# An antibody Fv on a bacterial acylphosphatase: reading the interface mutant by mutant

Target, an acylphosphatase from Coriobacteriales (possibly one domain of the full protein): MRRIRLSFTGEVQGVGFRWTARIVAERVGCSGWVRNECDGSVSMELQGTNEQISAWFGGFAGVYAHRPLDYRIARKEDVEPVRGERGFAVRF

Starting binder, an antibody Fv with one heavy and one light variable domain: VH: EVQLVESGGGLVQPGGSLRLSCAASGFTLSIFNIHWVRQAPGKGLEWVASIWKVLGLTYYADSVKGRFTISADTSKNTAYLQMNSLRAEDTAVYYCARSLGDGSFGYWGQGTLVTVSS VL: DIQMTQSPSSLSASVGDRVTITCRASQSISSKLAWYQQKPGKAPKLLIYSATNLLSGVPSRFSGSRSGTDFTLTISSLQPEDFATYYCQQHYSTPFTFGQGTKVEIK

Co-folded model of the target and the binder:
């Protein structure tokens, strides 16, 4: 079980980013959360196996495969897993 | 130990049909995406179709739209390419591939030859 | 559709040479660019992902770079096993187009 912290920049707010992130996370079996930040970025923590985390990135890219979303991963770092976490939340 | 094994290629007449299989092992196909890429003899690589099974999304190259159907059977961990109304220009080696998280194609099968000829 | 213009189409080089292959996208694709190596009768192999990242197990003589819509694959010191055809591919948007390929031959 592994947990990563992410920051996304670009055209990431007001475009359904957080809802897509949740839908993909739920379908691949990841837990965590996603939130808009005041500076226009989106932050996220994503928890799962290495397979599930890899599948999240692939699934997220798949949603935008025809009409790409202009975003970048500005930060990616490992953090301590949260024991017993279930589900994936959009935070405000 | 990710592996992809294509099968189902062969000789078929123009207007005919053929179903290719891509048997996956070492990963769960239901949560990963699969692509078909073809290569005509002596030619370059051409993307054909993609499936994101977990999201219910499929995409096709214009050259095959309406004739080819990509699908997956999660119980068999196998993806398929149903090819109908085949033409001579569909003659190629067909590869299946799985993408990495960034979208690049990190794992490839060995390919299966489809020959469309009278 | 995004066109990927790869150059040169072929080149001849000697073992130990520095080889550079370029790929130009017809529009911005961010860093959504991959490089593949293909030997006759074999499937392509991924070398470089996300324009600049070397896949684990690929020799360090391979590198990728990006300047705007121009992408470069460099082999710093060509080895006998590097004689193959190289393809770039964008995976920014469908159709996921490939360059036409660059055949690297021994001089």
């Amino acid at each position: 079980m592994r947990r990563i912290r992410l920051s996304f920049t670009g055209e990431v707010q007001g475009v359904g980013f957080r809802w897509t992130a949740r839908i993909v996370a739920e379908r691949v079996g990841c837990s965590g959360w996603v939130r808009n930040e005041c500076d226009g970025s989106v932050s996220m923590e994503l928890q799962g196996t290495n397979e599930q985390i890899s599948a999240w990135f692939g699934g997220f890219a798949g949603v935008y495969a025809h009409r790409p979303l202009d975003y970048r991963i500005a930060r990616k770092e490992d953090v301590e897993p949260v024991r017993g976490e279930r589900g994936f939340a959009v935070r405000f | 130990e990710v592996q992809l094994v294509e099968s189902g290629g062969g000789l078929v007449q123009p207007g005919g049909s053929l179903r290719l299989s891509c048997a996956a092992s070492g990963f769960t196909l239901s949560i990963f995406n699969i692509h078909w890429v073809r290569q005509a003899p002596g030619k370059g690589l051409e993307w054909v179709a993609s499936i994101w099974k977990v999201l219910g999304l499929t995409y096709y190259a214009d050259s095959v739209k309406g004739r080819f159907t990509i699908s997956a059977d999660t119980s068999k961990n196998t993806a398929y390419l149903q090819m109908n109304s085949l033409r001579a220009e569909d003659t190629a080696v067909y590869y299946c591939a799985r993408s990495l998280g960034d979208g690049s194609f990190g794992y490839w099968g060995q390919g299966t030859l489809v020959t469309v000829s009278s | 559709d995004i066109q990927m213009t790869q150059s040169p189409s072929s080149l001849s080089a000697s073992v130990g040479d520095r080889v550079t292959i370029t790929c130009r996208a017809s529009q911005s694709i961010s860093s959504k660019l991959a490089w593949y190596q293909q030997k006759p009768g074999k499937a392509p192999k991924l070398l470089i992902y996300s324009a600049t990242n070397l896949l684990s197990g690929v020799p360090s003589r391979f590198s990728g770079s990006r300047s705007g819509t121009d992408f470069t694959l460099t082999i710093s010191s060509l080895q006998p096993e590097d004689f193959a055809t190289y393809y770039c591919q964008q995976h920014y948007s469908t159709p996921f187009t490939f360059g036409q390929g660059t055949k690297v031959e021994i001089k």

Acylphosphatases are small enzymes that hydrolyse acyl phosphate bonds. All the structures below, and every effect on binding, came out of a prediction model; none was measured at the bench.

## The site and the starting contacts

Binder residues carry the prefix H: or L:, while residues without a prefix belong to the target. Antibody numbering simply runs along each chain as shown.

The binder sat on two helical stretches of the target, around Ile23 to Val28 and Glu51 to Val63, and on the loop that follows, Ala65 to Pro68. Much of this surface was small or greasy: valines, alanines, glycines and Phe57. Arg27, Glu51 and His66 added polar character.

The heavy chain covered the helices. In H1, H:Ile31 and H:Phe32 lay against Glu51 and Ala55. In H2, H:Trp52, H:Val54, H:Leu55, H:Leu57 and H:Tyr59 ran from Arg27 and Val24 across to Val63 and Ala65. The light chain held the loop through L3, with L:Tyr92 and L:Ser93 against Pro68 and L:Thr94 on Ala65 and His66.

Each mutant was compared with the reference, the best design so far, and replaced it only if it scored clearly above it.

## The tip of H2 and the H3 loop

The first mutant carried H:Val54→Asp. H:Val54 packed against Arg27 and also hydrogen-bonded to it through its own backbone. The change is predicted to be tolerated, with no clear gain or loss, so the reference stayed. H:Asp54 kept only a light touch on Arg27, and H:Trp52 no longer packed on Gly59. The attraction between an acidic side chain and a basic one may have offset the lost contact.

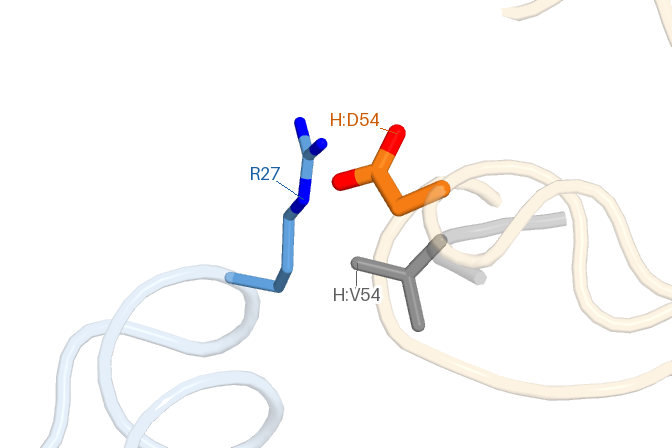
H:Val54→Asp beside the target's Arg27 (old side chain gray, new one orange, target residues blue). Here and below, any dashes link polar atoms that lie close in one sampled model; some don't hold up in repeat predictions, and the text doesn't count them.

The next mutant paired two H3 changes, H:Arg98→Gly/H:Gly101→Ser. H:Arg98 made no steady contact with the target, and H:Gly101 only grazed Ser54, Phe57 and Gly58. Predicted affinity stayed about level, and the reference was kept. Neither new residue held a steady contact. Elsewhere, L:Ser93 gained a hydrogen bond to the backbone of His66, while H:Ile31, H:Phe32 and H:Trp52 each lost a packing partner. Probably the two original residues had little contact to lose.

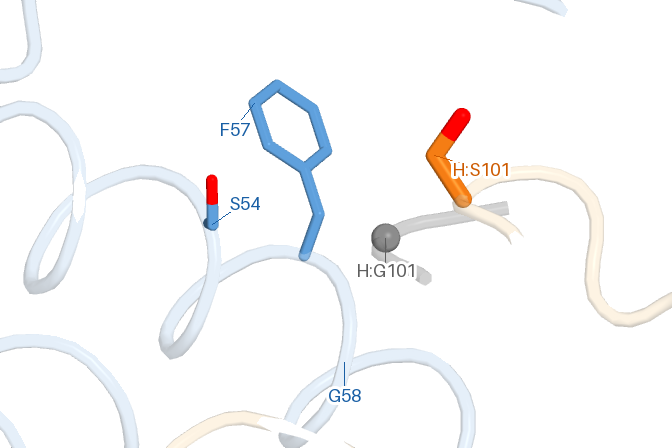
H:Gly101→Ser near the target's Ser54, Phe57 and Gly58.

## L3 over the 65–68 loop, with H2 alongside

L:Phe96→Leu came next, on its own. L:Phe96 brushed against Ala65 without packing firmly. This mutant scores below the reference, which therefore remained in place. L:Leu96 had no steady contact, and two heavy-chain contacts vanished as well: H:Leu57 on Val63 and H:Tyr59 on His66. A smaller side chain without an aromatic ring may have supported this corner less well.

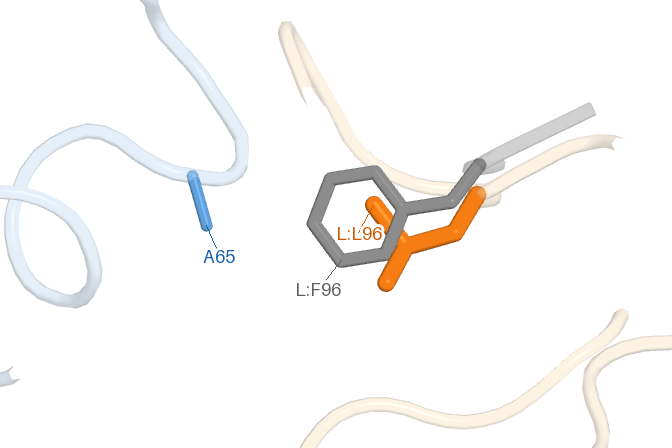
L:Phe96→Leu near the target's Ala65.

The following mutant combined H:Leu55→Gln/L:Thr94→Ile. H:Leu55 packed on Val24 and Gly59. L:Thr94 shared a backbone-to-backbone hydrogen bond with Ala65, packed on that residue, and hydrogen-bonded to His66 through its side chain. The pair is predicted to be severely damaging, and the reference stood. The model could not place this mutant reliably, so there are no new contacts to read. Polar glutamine is a poor match for the greasy surface under H:Leu55, but the pair leaves open which change did the harm.

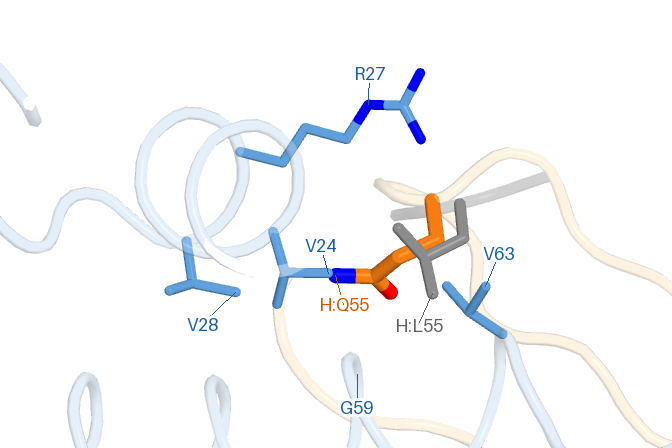
H:Leu55→Gln near the target's Val24, Arg27, Val28, Gly59 and Val63.

Two light-chain changes followed, L:Lys32→Met/L:Thr94→His. L:Lys32 lay near Tyr71 with only a slight touch, and L:Thr94 held the Ala65 and His66 contacts just described. Predicted affinity falls steeply, and the reference did not change. Again no trustworthy placement emerged. Histidine is bulkier than threonine and may have crowded the loop, though the methionine cannot be cleared of blame.

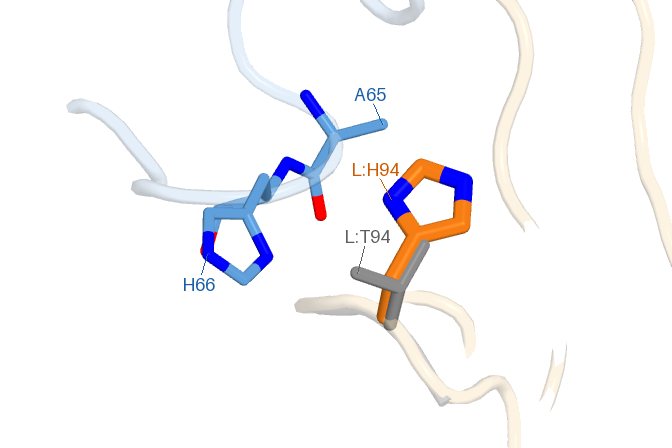
L:Thr94→His laid onto the earlier design's pose, near the target's Ala65 and His66.

## H3 and H1 beside the second helix

H:Gly101→Ala was tested alone. H:Gly101, with no side chain, only grazed Ser54, Phe57 and Gly58. The change is predicted to be advantageous, and this mutant became the new reference. H:Ala101 packed on Phe57. H:Trp52 rearranged, gaining Val24 but losing its hydrogen bond to the backbone of Gly58 and its packing on Gly62, and H:Leu55 let go of Gly59. The likely benefit is a small nonpolar group set against a greasy aromatic residue.

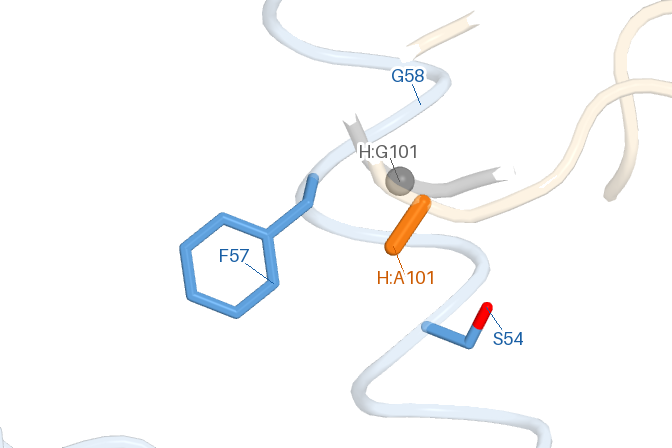
H:Gly101→Ala near the target's Ser54, Phe57 and Gly58.

On this new reference, H:Asn33→Gln/L:Phe96→Tyr were made together. The side chain of H:Asn33 hydrogen-bonded to the backbone of Gly58, and L:Phe96 still touched Ala65 lightly. The pair is predicted to be tolerated at roughly equal affinity, so it was not carried forward. H:Gln33 kept the hydrogen bond to Gly58, and L:Tyr96 kept the light touch, while L:Thr94 lost its bond to His66. Both changes were conservative, one amide for another and one aromatic ring for another, which probably explains the small effect.

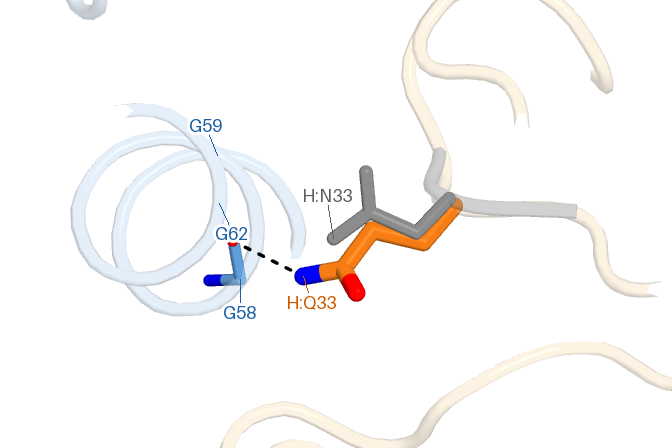
H:Asn33→Gln near the target's Gly58, Gly59 and Gly62.

## H1 and H2 across the glycines

The next mutant was H:Asn33→Pro/H:Tyr59→Phe. H:Asn33 held the backbone of Gly58. H:Tyr59 hydrogen-bonded to the backbone of Gly62 through its side chain and packed on Ala65. No clear difference from the reference was predicted, and the reference was retained. H:Pro33 merely grazed Gly58, and H:Phe59 lost the bond to Gly62 but packed on both Ala65 and His66. H:Trp52 turned back to Gly58 and Gly62, giving up Val24 and Gly59. At position 59 the aromatic ring may count for more than the hydroxyl.

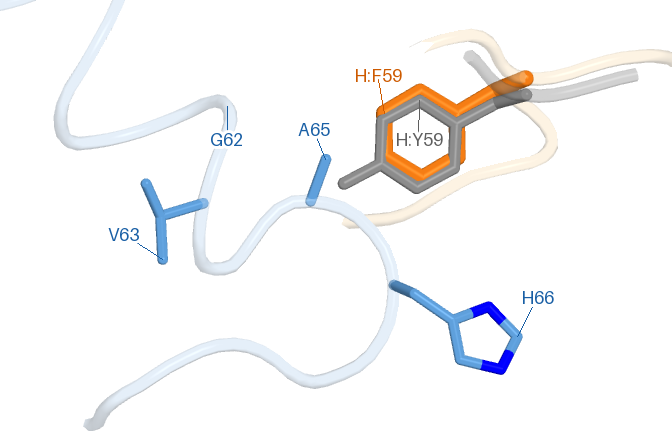
H:Tyr59→Phe near the target's Gly62, Val63, Ala65 and His66.

H:Trp52→Ile/L:Phe96→Asn were then combined. H:Trp52 packed on Val24, Val28 and Gly59, and L:Phe96 brushed Ala65. The mutant scores below the reference and was dropped. H:Ile52 packed only on Gly62, and L:Asn96 had no steady contact. H:Leu55 gained Val63, but H:Leu57 lost it, and H:Ile31 lost Glu51. Polar, non-aromatic asparagine may suit the spot beside Ala65 poorly; how much the isoleucine contributed is unknown.

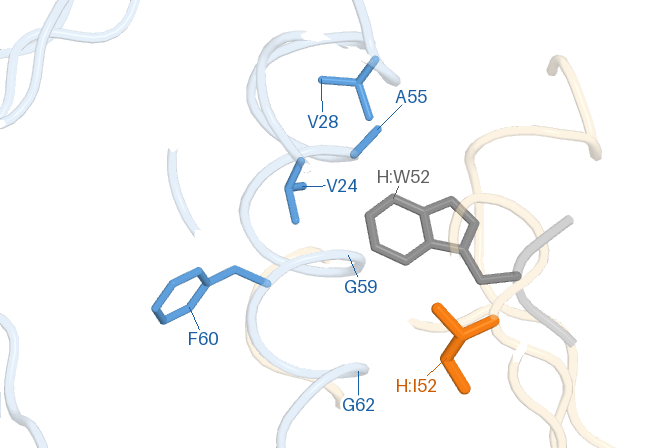
H:Trp52→Ile near the target's Val24, Val28, Ala55, Gly59, Phe60 and Gly62.

## H3, H1 and H2 revisited

H:Ala101→Asp was a single change at the residue that packed on Phe57. It is predicted to be damaging, and the reference held. Yet H:Asp101 made more contacts than alanine had, with a hydrogen bond to Ser54 and packing on both Ser54 and Phe57. H:Trp52 also regained Gly58 and Gly62, though H:Ile31, H:Phe32 and H:Trp52 each lost a packing contact. A likely cost is placing a negative charge beside greasy Phe57.

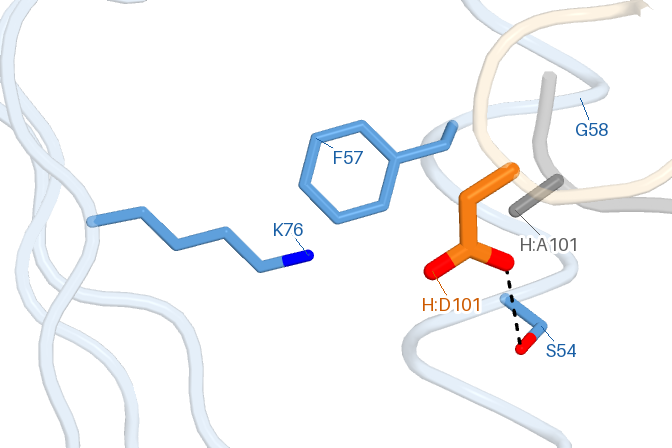
H:Ala101→Asp near the target's Ser54, Phe57, Gly58 and Lys76.

H:Phe32→Lys, also alone, replaced a ring that packed on Glu51, Ser54 and Ala55. Predicted affinity neither rises nor falls appreciably, and the reference carried on. H:Lys32 made no steady contact, and the whole pose shifted: H:Trp52 gained Gly62 and Ala65, and H:Val54 gained Val28, while H:Asn33 lost its bond to Gly58. These new contacts may have compensated for the missing ring.

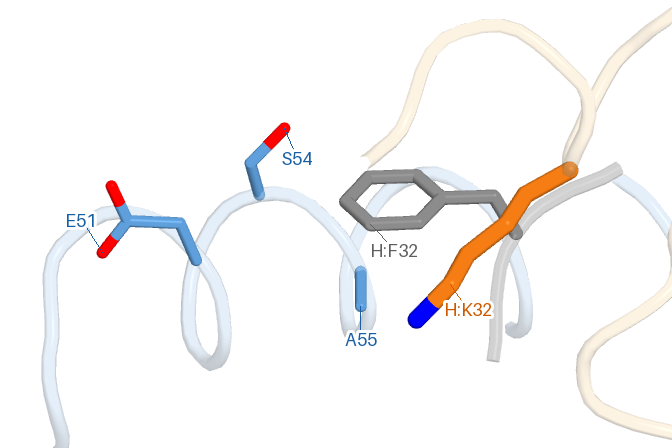
H:Phe32→Lys near the target's Glu51, Ser54 and Ala55.

H:Tyr59→Glu removed the ring that packed on Ala65 and the side chain that bonded to the backbone of Gly62. It is predicted to be severely damaging, and the reference was unchanged. The model gave no dependable pose. Glutamate brings a negative charge and no aromatic surface, a plausible reason for the large loss.

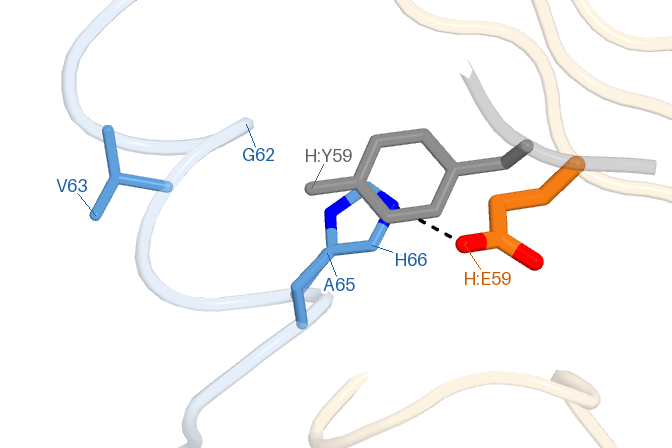
H:Tyr59→Glu near the target's Gly62, Val63, Ala65 and His66.

## L3 and H3, at opposite edges

L:Thr94→Gln isolated the position that held Ala65 and His66. It scores below the reference, which was kept. L:Gln94 retained both hydrogen bonds, the backbone one with Ala65 and the one to His66, but no longer packed on Ala65. The longer, more polar side chain probably fits less well against that small alanine.

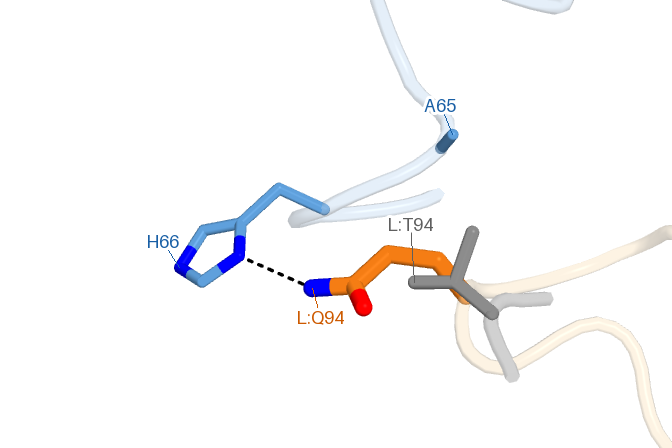
L:Thr94→Gln near the target's Ala65 and His66.

The next mutant, H:Asn33→Asp/H:Ala101→Leu, altered the bond to Gly58's backbone and the packing on Phe57. The pair is predicted to be tolerated, without a clear gain, and was not carried forward. H:Asp33 made no steady contact, whereas H:Leu101 packed on Ser54 and Phe57. H:Trp52 swapped Val24 and Gly59 for Gly58 and Gly62. Nonpolar leucine, unlike aspartate, could keep a greasy contact with Phe57.

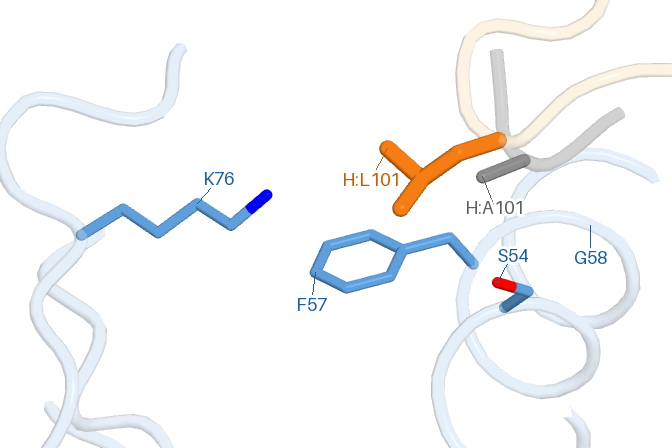
H:Ala101→Leu near the target's Ser54, Phe57, Gly58 and Lys76.

L:Tyr92→Trp/L:Thr94→Trp enlarged two L3 residues, one packed on Pro68 and the other seated on Ala65 and His66. Predicted affinity falls, and the reference stayed. L:Trp92 reached further, over Pro68, Leu69 and Asp70, but L:Trp94 kept only its backbone bond with Ala65. Tryptophan may simply be too large at position 94, though the pair does not prove it.

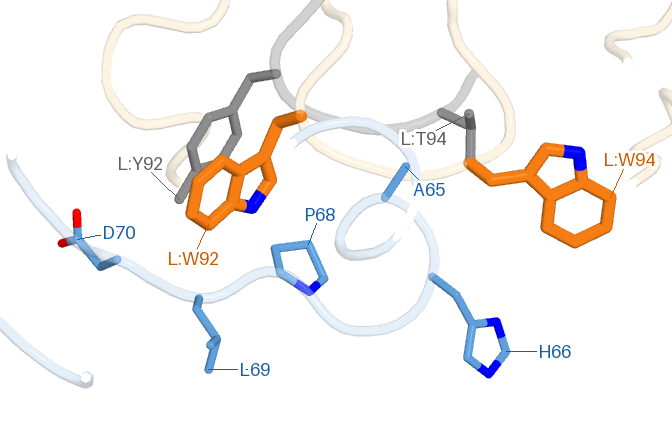
L:Tyr92→Trp/L:Thr94→Trp near the target's Ala65, His66, Pro68, Leu69 and Asp70.

## H2 and L3 together, then H1 and L3

H:Trp52→Leu/L:Phe96→Tyr changed a ring packed on Val24, Val28 and Gly59 and another that brushed Ala65. The pair is predicted to be advantageous and became the reference. H:Leu52 packed on Gly59 alone, H:Leu55 gained Gly59, L:Tyr96 still touched Ala65 lightly, and L:Thr94 lost its bond to His66. The contacts do not explain the gain, and neither change can be credited separately.

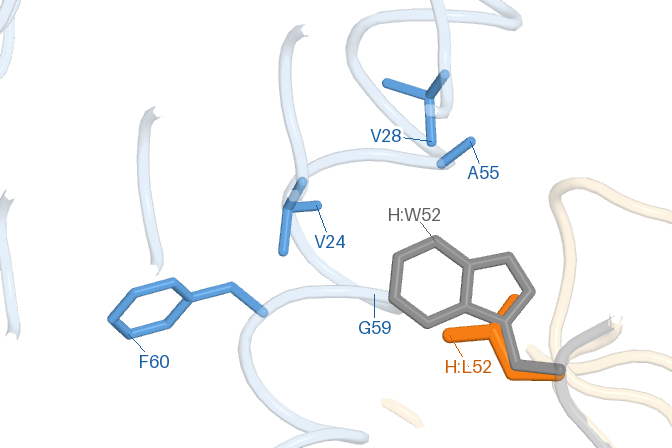
H:Trp52→Leu near the target's Val24, Val28, Ala55, Gly59 and Phe60.

H:Phe32→Lys/L:Tyr96→Met was built on that reference, replacing the ring on Glu51, Ser54 and Ala55 and the one near Ala65. It is predicted to be severely damaging, so the reference survived. No reliable pose was obtained. H:Phe32→Lys alone had been tolerated in an earlier background, so the loss of the ring at L:96 is a suspect, but the combination leaves this unsettled.

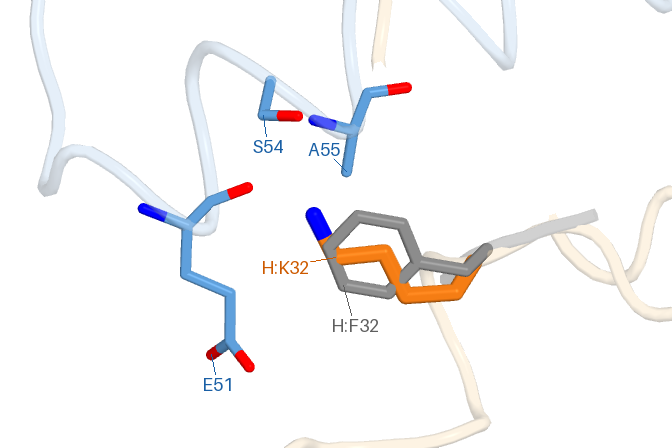
H:Phe32→Lys laid onto the earlier design's pose, near the target's Glu51, Ser54 and Ala55.

## The overall best design

The best design carried H:Gly101→Ala, H:Trp52→Leu and L:Phe96→Tyr, and its predicted affinity is far above that of the start.

Best binder: VH: EVQLVESGGGLVQPGGSLRLSCAASGFTLSIFNIHWVRQAPGKGLEWVASILKVLGLTYYADSVKGRFTISADTSKNTAYLQMNSLRAEDTAVYYCARSLADGSFGYWGQGTLVTVSS VL: DIQMTQSPSSLSASVGDRVTITCRASQSISSKLAWYQQKPGKAPKLLIYSATNLLSGVPSRFSGSRSGTDFTLTISSLQPEDFATYYCQQHYSTPYTFGQGTKVEIK

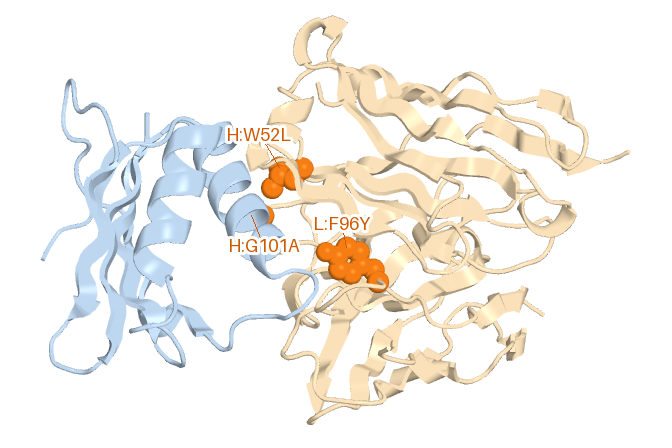
The whole final complex, target pale blue and binder pale orange, with the side chains that differ from the start as orange spheres.

## What this target wants from a binder

The predictions favor a mostly nonpolar heavy-chain surface over the helices and a compact L3 on the loop. At H:59 they favor an aromatic ring on Ala65: phenylalanine was tolerated in a pair, while glutamate alone was severely damaging. At H:101 they favor a small nonpolar residue near Ser54 and Phe57. Alanine helped, leucine and serine were tolerated in pairs, and aspartate hurt despite its added contacts.

At L:94, threonine remained the best choice. Glutamine alone hurt, and isoleucine, histidine and tryptophan all appeared in losing pairs. Its packing on Ala65 seems to matter more than its bond to His66, which the best design lacked. At L:96 an aromatic residue is favored: leucine alone hurt, and asparagine and methionine sat in losing pairs.

Other positions were more forgiving or less clear. H:33 accepted glutamine, proline and aspartate, always alongside another change, and H:54 accepted aspartate. H:32 accepted lysine once, but not together with L:Met96. Leucine at H:52 is supported only with L:Tyr96, and keeping leucine at H:55 is prudent, since glutamine there was tried only in a losing pair. H:Ile31 and H:Leu57 packed on the helices in the best design but were never varied.

The main things to avoid are acidic side chains at H:59 and H:101, and long or bulky ones at L:94. A longer list of contacts did not guarantee a better prediction.